# Editing a nanobody against a gamma-butyrobetaine hydroxylase-like domain

The nanobody covered a largely helical surface of its target, a gamma-butyrobetaine hydroxylase-like N-terminal domain-containing protein. This surface mixed aromatic, aliphatic and charged side chains, and was bordered by a short strand and by loops near both ends of the chain. All structures and binding outcomes here are computational predictions, not experimental measurements.

Target sequence: MLSNDLASAGVSAMPSPPKLRQLERRETDMVLRWKDDSEHTLTYVEMRYWCPCANCKPRREVASRAKALRDEIDRLRNEKPKAENVGGYGIRFTFNSGCNSGIWSTDRLHAIATGSPEPDSL

Starting nanobody: QVQLQESGGGLVQAGGSLRLSCAASGSVEGLYNMGWYRQAPGKEREFVAAINIFGRTNYADSVKGRFTISRDNAKNTVYLQMNSLKPEDTAVYYCAVRELVTSKFRYWGQGTQVTVSS

Folding the sequences together gives this model.
Amino acid sequence: MLSNDLASAGVSAMPSPPKLRQLERRETDMVLRWKDDSEHTLTYVEMRYWCPCANCKPRREVASRAKALRDEIDRLRNEKPKAENVGGYGIRFTFNSGCNSGIWSTDRLHAIATGSPEPDSL
Amino acid sequence: QVQLQESGGGLVQAGGSLRLSCAASGSVEGLYNMGWYRQAPGKEREFVAAINIFGRTNYADSVKGRFTISRDNAKNTVYLQMNSLKPEDTAVYYCAVRELVTSKFRYWGQGTQVTVSS
């Protein structure tokens, strides 16, 4: 519930997101269950678009490149990624196709899953 | 440059419904988030609902379950279906959009009045 307010308000001084309790990978999306008992769904298409890697992030900063990135992702098959913990605070997702070089913080996952207006500011 | 045109506001009795529309024109290829804010007299503008280009929706707690946001990407139009309206929903409703390429730009419409009578 708090996550919806954060995304909608665009307020940068919001409280820290809850810690991730469970990640369930489904056919086309994943369910993120948080320690505050909130639950959100994130599609793999949206995840691929918001990949935090050095190749993807600059593409989102220019309109034509962002559109090209989106079109590229739309041509990829939905597939369940492998997920590997990185330290205590990050997750590497591996898809059989496309980019898999970014490591996701759980704060970034929460921001994307709740519709944050400024995901790259995290 | 993005121009926003809201429509669908008006007067409705409590328990009734309204559907707001907001059409975006101009440089629309980069629009990422489209949504609605509202401002009642004497209060700060508050978030109501938003939908991104991927279809992910977010709602303020006060409207969750009663309001539904949707968008037609082909028409660059966002809709807000407002059901079970209450007098406290009375406000000027503003359409807002954000560009895909930068989070720094946000465009606002002129607003449409929604009045819910008891």
């Amino acid at each position: 519930m708090l996550s919806n307010d954060l995304a909608s308000a665009g307020v940068s001084a919001m409280p820290s997101p809850p810690k991730l309790r469970q990640l369930e990978r489904r056919e086309t999306d994943m369910v993120l269950r948080w320690k505050d008992d909130s639950e959100h769904t994130l599609t793999y298409v949206e995840m691929r678009y918001w990949c935090p890697c050095a190749n993807c992030k600059p593409r989102r900063e220019v309109a034509s490149r962002a559109k090209a990135l989106r079109d590229e992702i739309d041509r990829l098959r939905n597939e369940k990624p492998k997920a590997e913990n990185v330290g205590g605070y990050g997750i590497r997702f591996t898809f059989n196709s496309g980019c898999n070089s970014g490591i996701w913080s759980t704060d970034r996952l929460h921001a994307i899953a709740t519709g944050s207006p400024e995901p790259d500011s995290l | 440059q993005v121009q926003l045109q809201e429509s669908g506001g008006g007067l409705v009795q409590a328990g009734g419904s309204l559907r707001l529309s907001c059409a975006a024109s101009g440089s629309v290829e980069g629009l990422y988030n489209m949504g609605w804010y509202r401002q009642a007299p004497g209060k700060e503008r508050e978030f109501v609902a938003a939908i991104n280009i991927f279809g992910r929706t977010n709602y303020a707690d006060s409207v969750k379950g009663r309001f539904t946001i949707s968008r037609d990407n082909a028409k660059n139009t966002v809709y807000l279906q407002m059901n079970s309206l209450k007098p406290e929903d009375t406000a000027v409703y503003y359409c807002a959009v954000r560009e895909l390429v930068t989070s720094k730009f946000r465009y606002w419409g002129q607003g449409t009045q929604v009045t819910v009578s008891s």

Residues are numbered sequentially along each chain, without an antibody numbering scheme. At the start, the binder's CDR2 loop set F54 against target V45, E46, Y49 and R70, while its N52 and R56 engaged target E46. In CDR3, binder L100 and V101 lay against the target's Y49, E61, V62, A63 and A66, and binder R98 and S103 met target P117 and E118. Each variant was built from and compared with the best design so far, called the reference.

## 1. N58I/S103P

With N58I/S103P, the model judged the nanobody more likely to bind. In CDR2, N58 had hydrogen bonded to the backbone of target T114, whereas isoleucine made a nonpolar contact with target L2. In CDR3, proline kept serine's contact with target E118 and added P117, perhaps also stiffening the loop. The binder settled differently, bringing framework F47 against target S3 and giving up hydrogen bonds from Y32 to target W50 and from R56 to target T41. Neither edit could be credited alone, and both entered the reference.

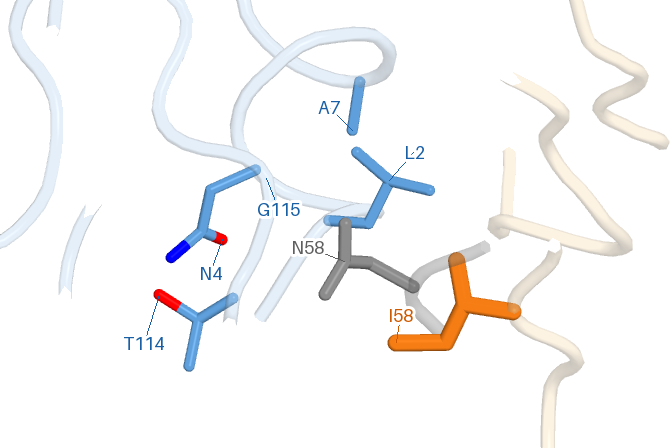
N58I, with the old side chain in gray, the new one in orange, and target L2, N4, A7, T114 and G115 in blue. These views use one predicted model apiece and draw its polar contacts as dashes; the discussion ignores those that don't recur across predictions.

## 2. E29S

E29S lowered the modelled likelihood of binding. This CDR1 glutamate had grazed target A63, K67 and R70, while serine only brushed K67. A negative charge near two basic side chains may have helped even without close contact. The binder also moved, losing N52's hydrogen bond to target E46 and F54's contact with target V45. E29 was kept.

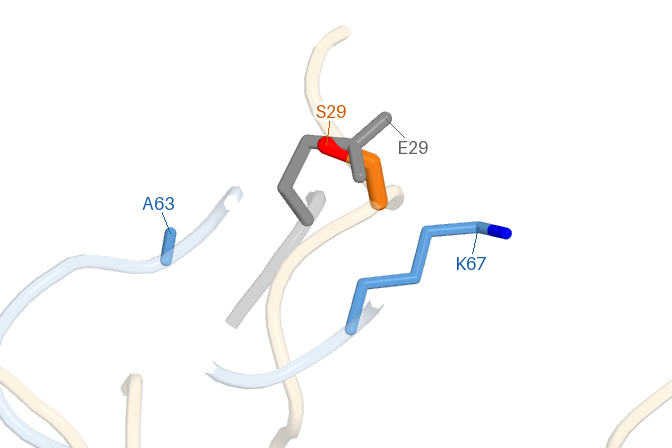
E29S beside target A63 and K67.

## 3. F54M

The model found F54M far less likely to bind. The CDR2 phenylalanine had rested against target V45, E46 and Y49, and with methionine no reliable placement of the binder emerged. Methionine is hydrophobic too, but flexible, so this patch probably favored a broad, rigid ring. The reference stood.

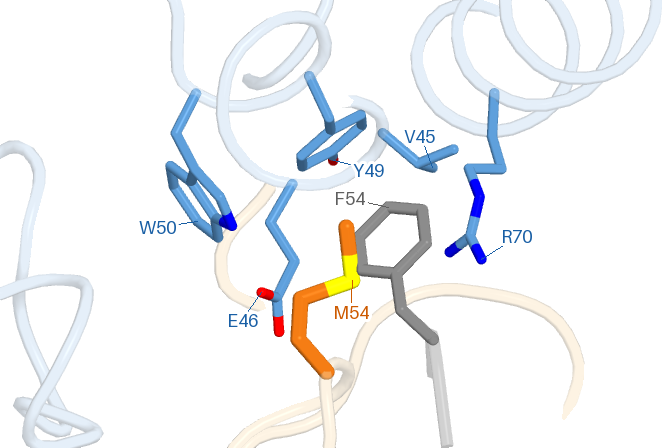
F54M with target V45, E46, Y49, W50 and R70.

## 4. V101L/R106N

Binding became much less likely, by the model, with V101L/R106N. Both edits lay in CDR3, where V101 had fitted against target E61, V62 and A63, and R106 against target D5 and L6. The variant could not be docked with confidence. A longer side chain at 101 or the loss of positive charge near D5 might have contributed, but their effects could not be separated. Neither was retained.

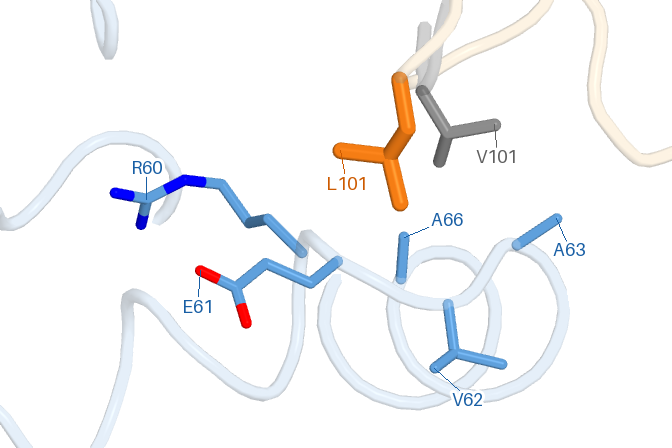
V101L with target R60, E61, V62, A63 and A66.

## 5. G30D

G30D sharply reduced the predicted chance of binding. The CDR1 glycine had only skimmed target A63, yet aspartate left the model without a dependable complex. So faint a contact does not explain the loss. The loop may have needed glycine's backbone freedom or lacked room for a charged side chain, and G30 stayed.

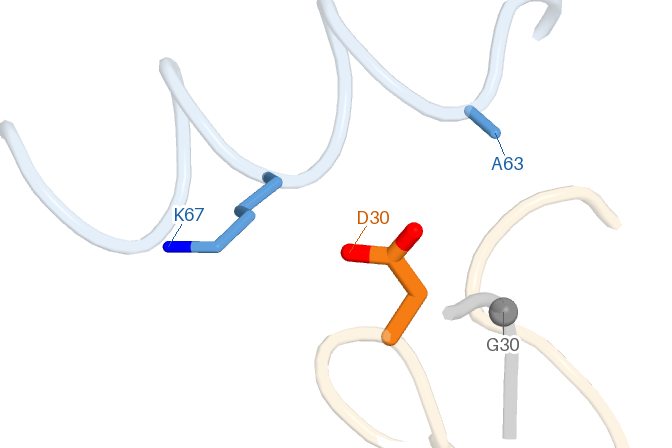
G30D near target A63 and K67.

## 6. I53V/V101L

Pairing I53V with V101L gave a variant that the model considered less likely to bind. At CDR2 position 53, valine touched target R70 as isoleucine had. Leucine at 101 still met target E61 and V62 but lost A63, and the binder changed position. The compact valine may have fitted that spot better, although the trimming at 53 could also have mattered. Both edits were dropped.

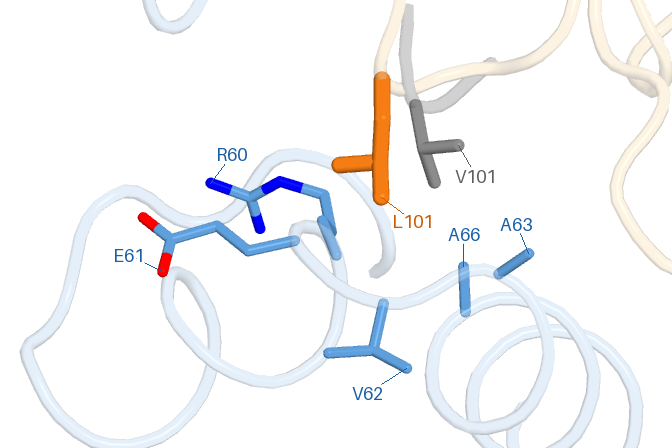
V101L against target R60, E61, V62, A63 and A66.

## 7. A96N/R106P

A96N/R106P came out less likely to bind in the model. At the base of CDR3, A96 had lightly touched target L6, and asparagine brushed D5 instead. Proline at 106 reduced arginine's contacts with target D5 and L6 to a glancing one with D5, and binder R98 came away from target P117. A polar residue and a backbone constraint at opposite ends of CDR3 may have distorted the loop. The reference was unchanged.

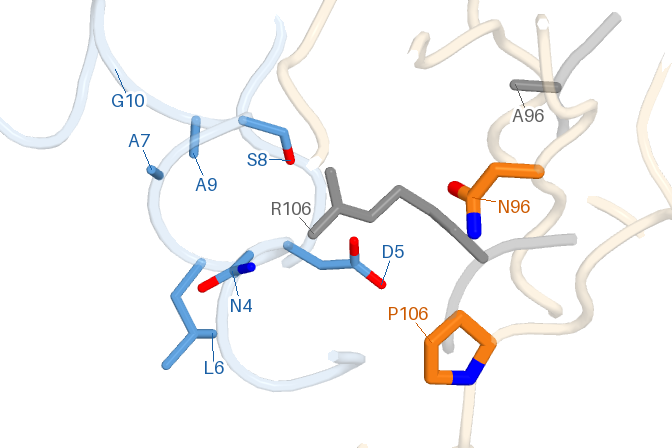
A96N/R106P beside the target stretch from N4 to G10.

## 8. E29I

By the model, E29I made binding less likely. Isoleucine held no lasting contact with the target, where glutamate had approached A63, K67 and R70. As with serine, the binder moved and lost the contacts of N52 with target E46 and F54 with target V45. A small polar and a hydrophobic replacement had now fared alike, suggesting that the charge was useful. Glutamate remained.

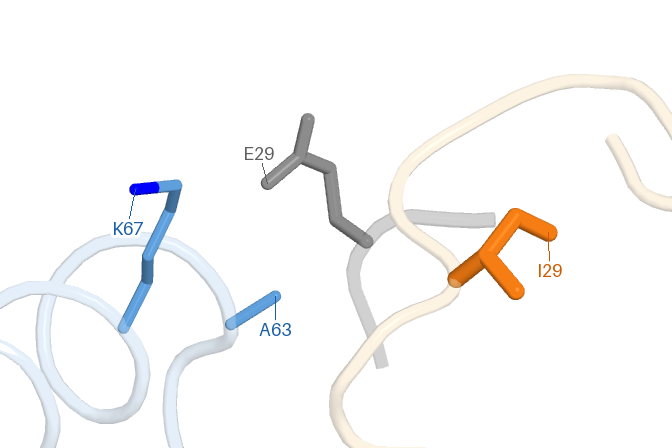
E29I near target A63 and K67.

## 9. N33F/M34S

The predicted likelihood of binding fell with N33F/M34S, both in CDR1. Phenylalanine leaned on target P117, replacing asparagine's faint contacts with target L2, D5 and L6. Position 34 had no stable target contact before or after, but it usually points into a nanobody's core, where serine could leave a cavity. Hydrogen bonds from binder N52 to target E46 and from R56 to target I112 disappeared, while others formed. The pair was discarded.

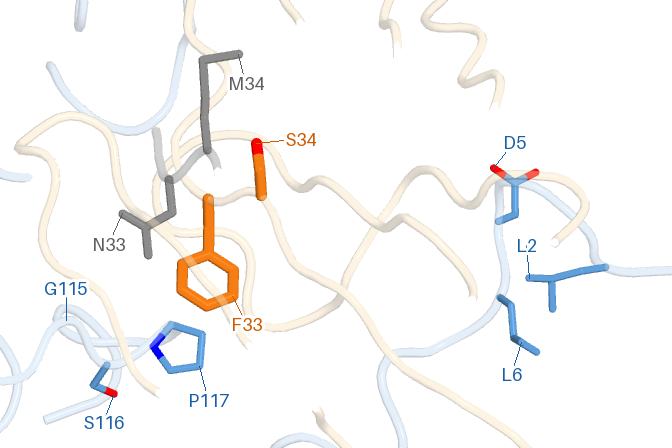
N33F/M34S with target L2, D5, L6, G115, S116 and P117.

## 10. V101G/R106K

V101G/R106K left the nanobody about as likely to bind as the reference, according to the model. Glycine traded valine's close fit for light contacts with target Y49, R60 to A63, and A66, and lysine lost arginine's hold on target D5 and L6. As the binder readjusted, its L100 gained contact with target A66, which may have compensated. Neither original side chain appeared indispensable, but the edits were not adopted.

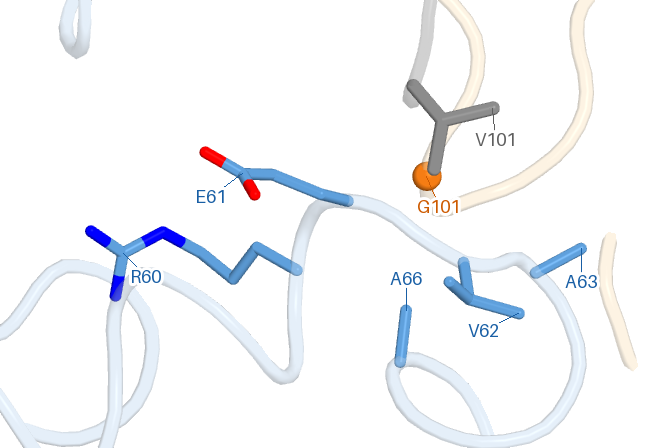
V101G with target R60, E61, V62, A63 and A66.

## 11. R56H/V101L

For R56H/V101L, the model made binding far less likely. In CDR2, R56 had formed a salt bridge with target E46 and hydrogen bonds to the backbone of target I112 and A113. Histidine is shorter and mostly neutral, so it probably could not do both jobs, and no credible complex was obtained. Leucine at 101 may have added to the loss, although it had allowed docking in variant 6. Neither edit was kept.

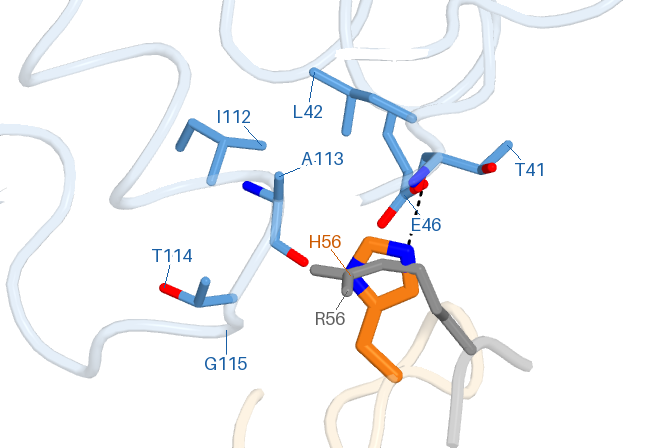
R56H among target T41, L42, E46 and I112 to G115.

## 12. G35A/R56T

G35A/R56T was also much less likely to bind by the model, which found no convincing arrangement for it. Threonine lacked the reach and charge that R56 had brought to target E46, I112 and A113. Alanine added a methyl group at the end of CDR1, where glycine had just grazed target L6. Losing arginine was the more plausible cause, though it was not isolated. The reference held.

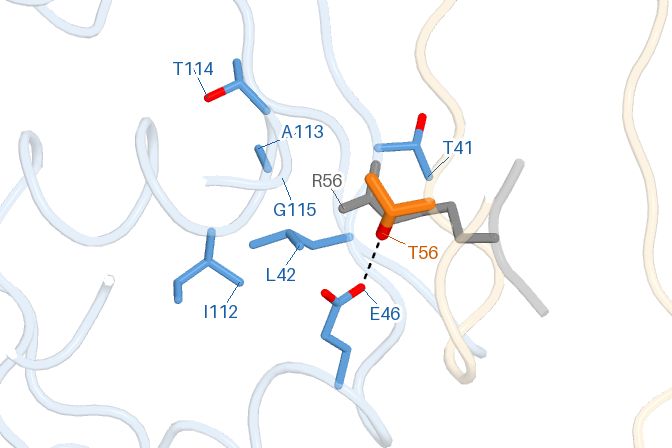
R56T among target T41, L42, E46 and I112 to G115.

## 13. V28T/N52V

V28T/N52V raised the modelled likelihood of binding. Position 28 in CDR1 made no persistent target contact with either residue. In CDR2, valine gave up asparagine's hydrogen bond to target E46 and only brushed E46 and G115. The binder repositioned, so that F54 reached target I73 and D74, and R56 regained its bond to the backbone of target T41.

That bond had also returned in less favorable variants, so the wider seat for F54 seemed the better explanation. Which edit produced it was unresolved, and both joined the reference.

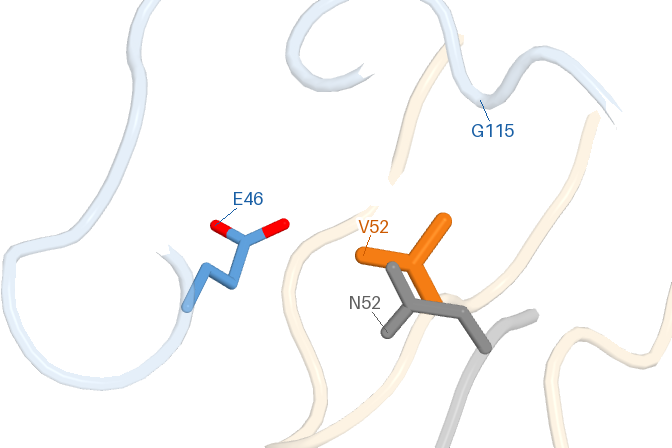
N52V beside target E46 and G115.

## 14. R56Q/L100F

The model rated R56Q/L100F far less likely to bind and could not place it reliably. R56 had been bonding to the backbone of target T41, I112 and A113 while pairing with E46. Glutamine can donate hydrogen bonds but cannot form that salt bridge. In CDR3, L100 had nestled against target A66, K67 and R70, where a phenyl ring may have been too bulky. Both edits were set aside.

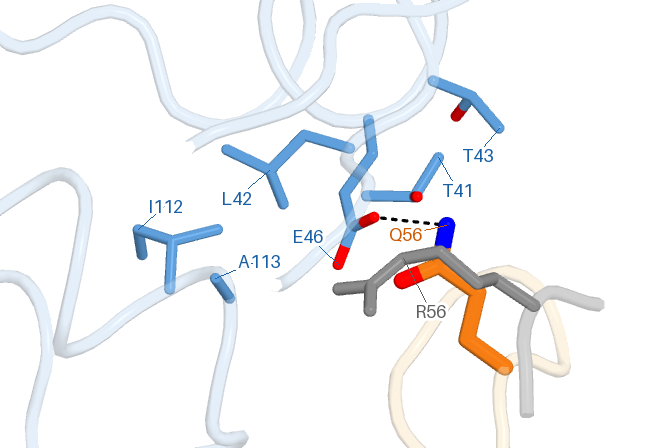
R56Q with target T41, L42, T43, E46, I112 and A113.

## 15. Y32F/P103T

Y32F/P103T made no clear difference to the predicted chance of binding. In CDR1, phenylalanine met target W50, whereas tyrosine had no consistent contact in the reference. In CDR3, threonine preserved proline's contact with target E118 and added a hydrogen bond to the backbone of P117. These additions brought no net benefit, possibly because the loop lost rigidity, and the reference stayed.

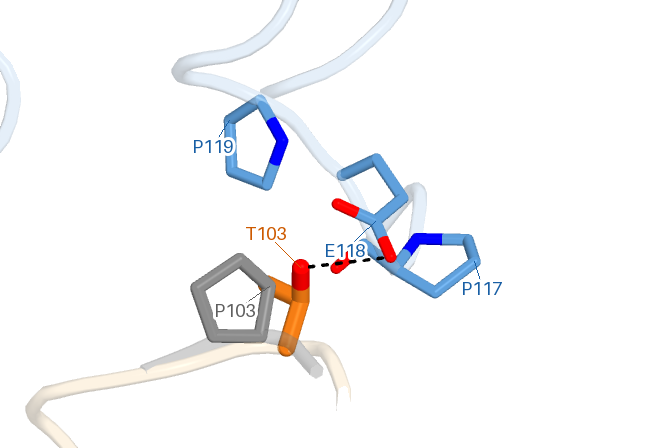
P103T beside target P117, E118 and P119.

## 16. Y32H/R56K

With Y32H/R56K, the modelled likelihood of binding dropped steeply. Histidine at 32 gained contact with target W50. Lysine kept the salt bridge to target E46 and the backbone bonds to T41 and A113, but lost the bond to I112 and the close fit against T41 and A113 as the binder moved. Charge alone therefore seemed insufficient, with arginine's flat guanidinium group able to serve more partners. Histidine's share of the loss was unknown, and neither edit was carried forward.

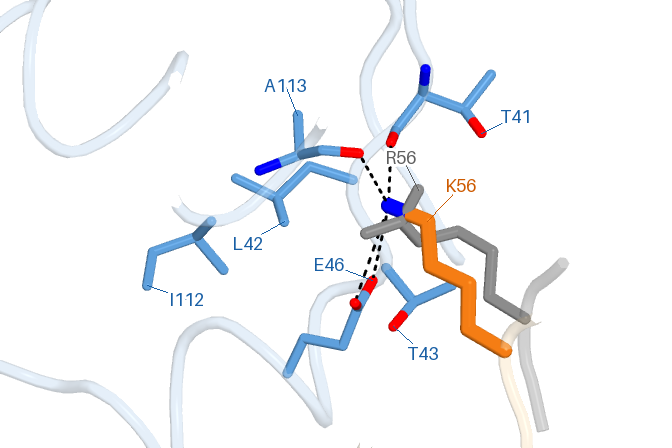
R56K with target T41, L42, T43, E46, I112 and A113.

## 17. K104R

K104R made the nanobody more likely to bind in the model. The CDR3 lysine had made only marginal contact with target E118, while arginine lay against target W50. A guanidinium group can stack on a tryptophan ring in a cation–π interaction, a plausible source of the gain. Since it came alone, this edit could take the credit, and it entered the reference.

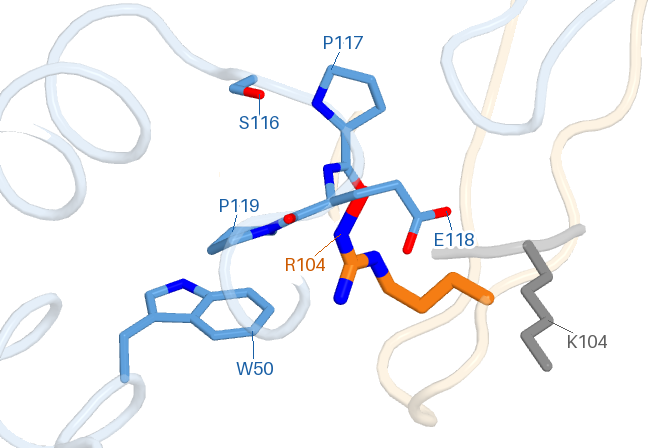
K104R with target W50 and S116 to P119.

## 18. R104W

R104W was less likely to bind, by the model. Tryptophan did not take over arginine's contact with target W50 and merely skimmed target P117 and E118. Binder L100 also lost contact with target Y49. A large flat side chain was apparently not enough without arginine's flexible reach or charge, so R104 was retained.

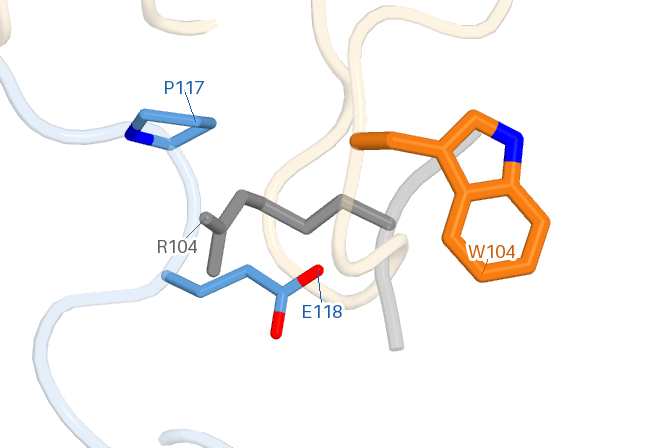
R104W near target P117 and E118, with the old binder superposed on the new pose.

## The resulting design

The best design overall was variant 17, carrying V28T/N52V/N58I/S103P/K104R. The model found it far more likely to bind than the starting nanobody, though with only moderate confidence in the interface.

Final nanobody: QVQLQESGGGLVQAGGSLRLSCAASGSTEGLYNMGWYRQAPGKEREFVAAIVIFGRTIYADSVKGRFTISRDNAKNTVYLQMNSLKPEDTAVYYCAVRELVTPRFRYWGQGTQVTVSS

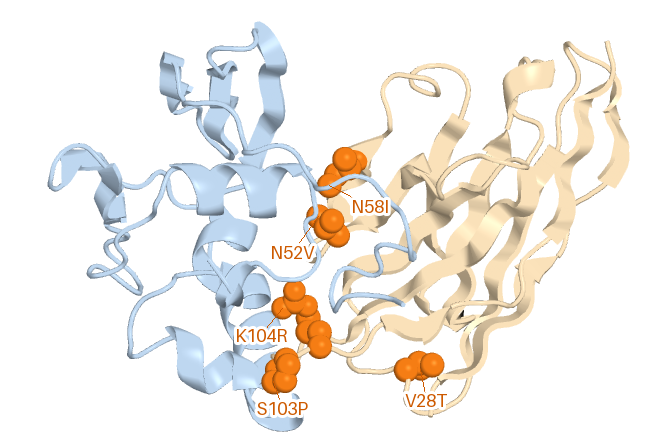
The whole final complex, with the target in pale blue, the binder in pale orange and the side chains that differ from the start as orange spheres.

## What the predictions favored on this target

In CDR2, the predictions favored an aromatic ring at binder position 54, spread across target V45, E46, Y49, R70, I73 and D74. They also favored arginine at 56, pairing with target E46 and bonding to the backbone of T41, I112 and A113. Every variant that replaced either residue fared far worse, although the R56 edits always had a companion. Aliphatic side chains at 52, 53 and 58 surrounded these anchors.

In CDR3, the preferred design placed arginine at 104 against target W50, and R98 against target P117 and E118. Binder L100 lay on target Y49 and A66 and V101 on E61 to A63, while the backbone of T102 bonded to that of target R60. In CDR1, the model preferred glutamate at 29, near target K67, and glycine at 30.

The changes to avoid, by these predictions, were replacing F54 or R56, removing the charge at 29, and putting aspartate at 30 or tryptophan at 104. Variants that enlarged 100 or 101 also lost ground, always alongside another edit. Extra contacts did not by themselves make predicted binding more likely, and peripheral hydrogen bonds could be given up in designs that kept the CDR2 anchors seated.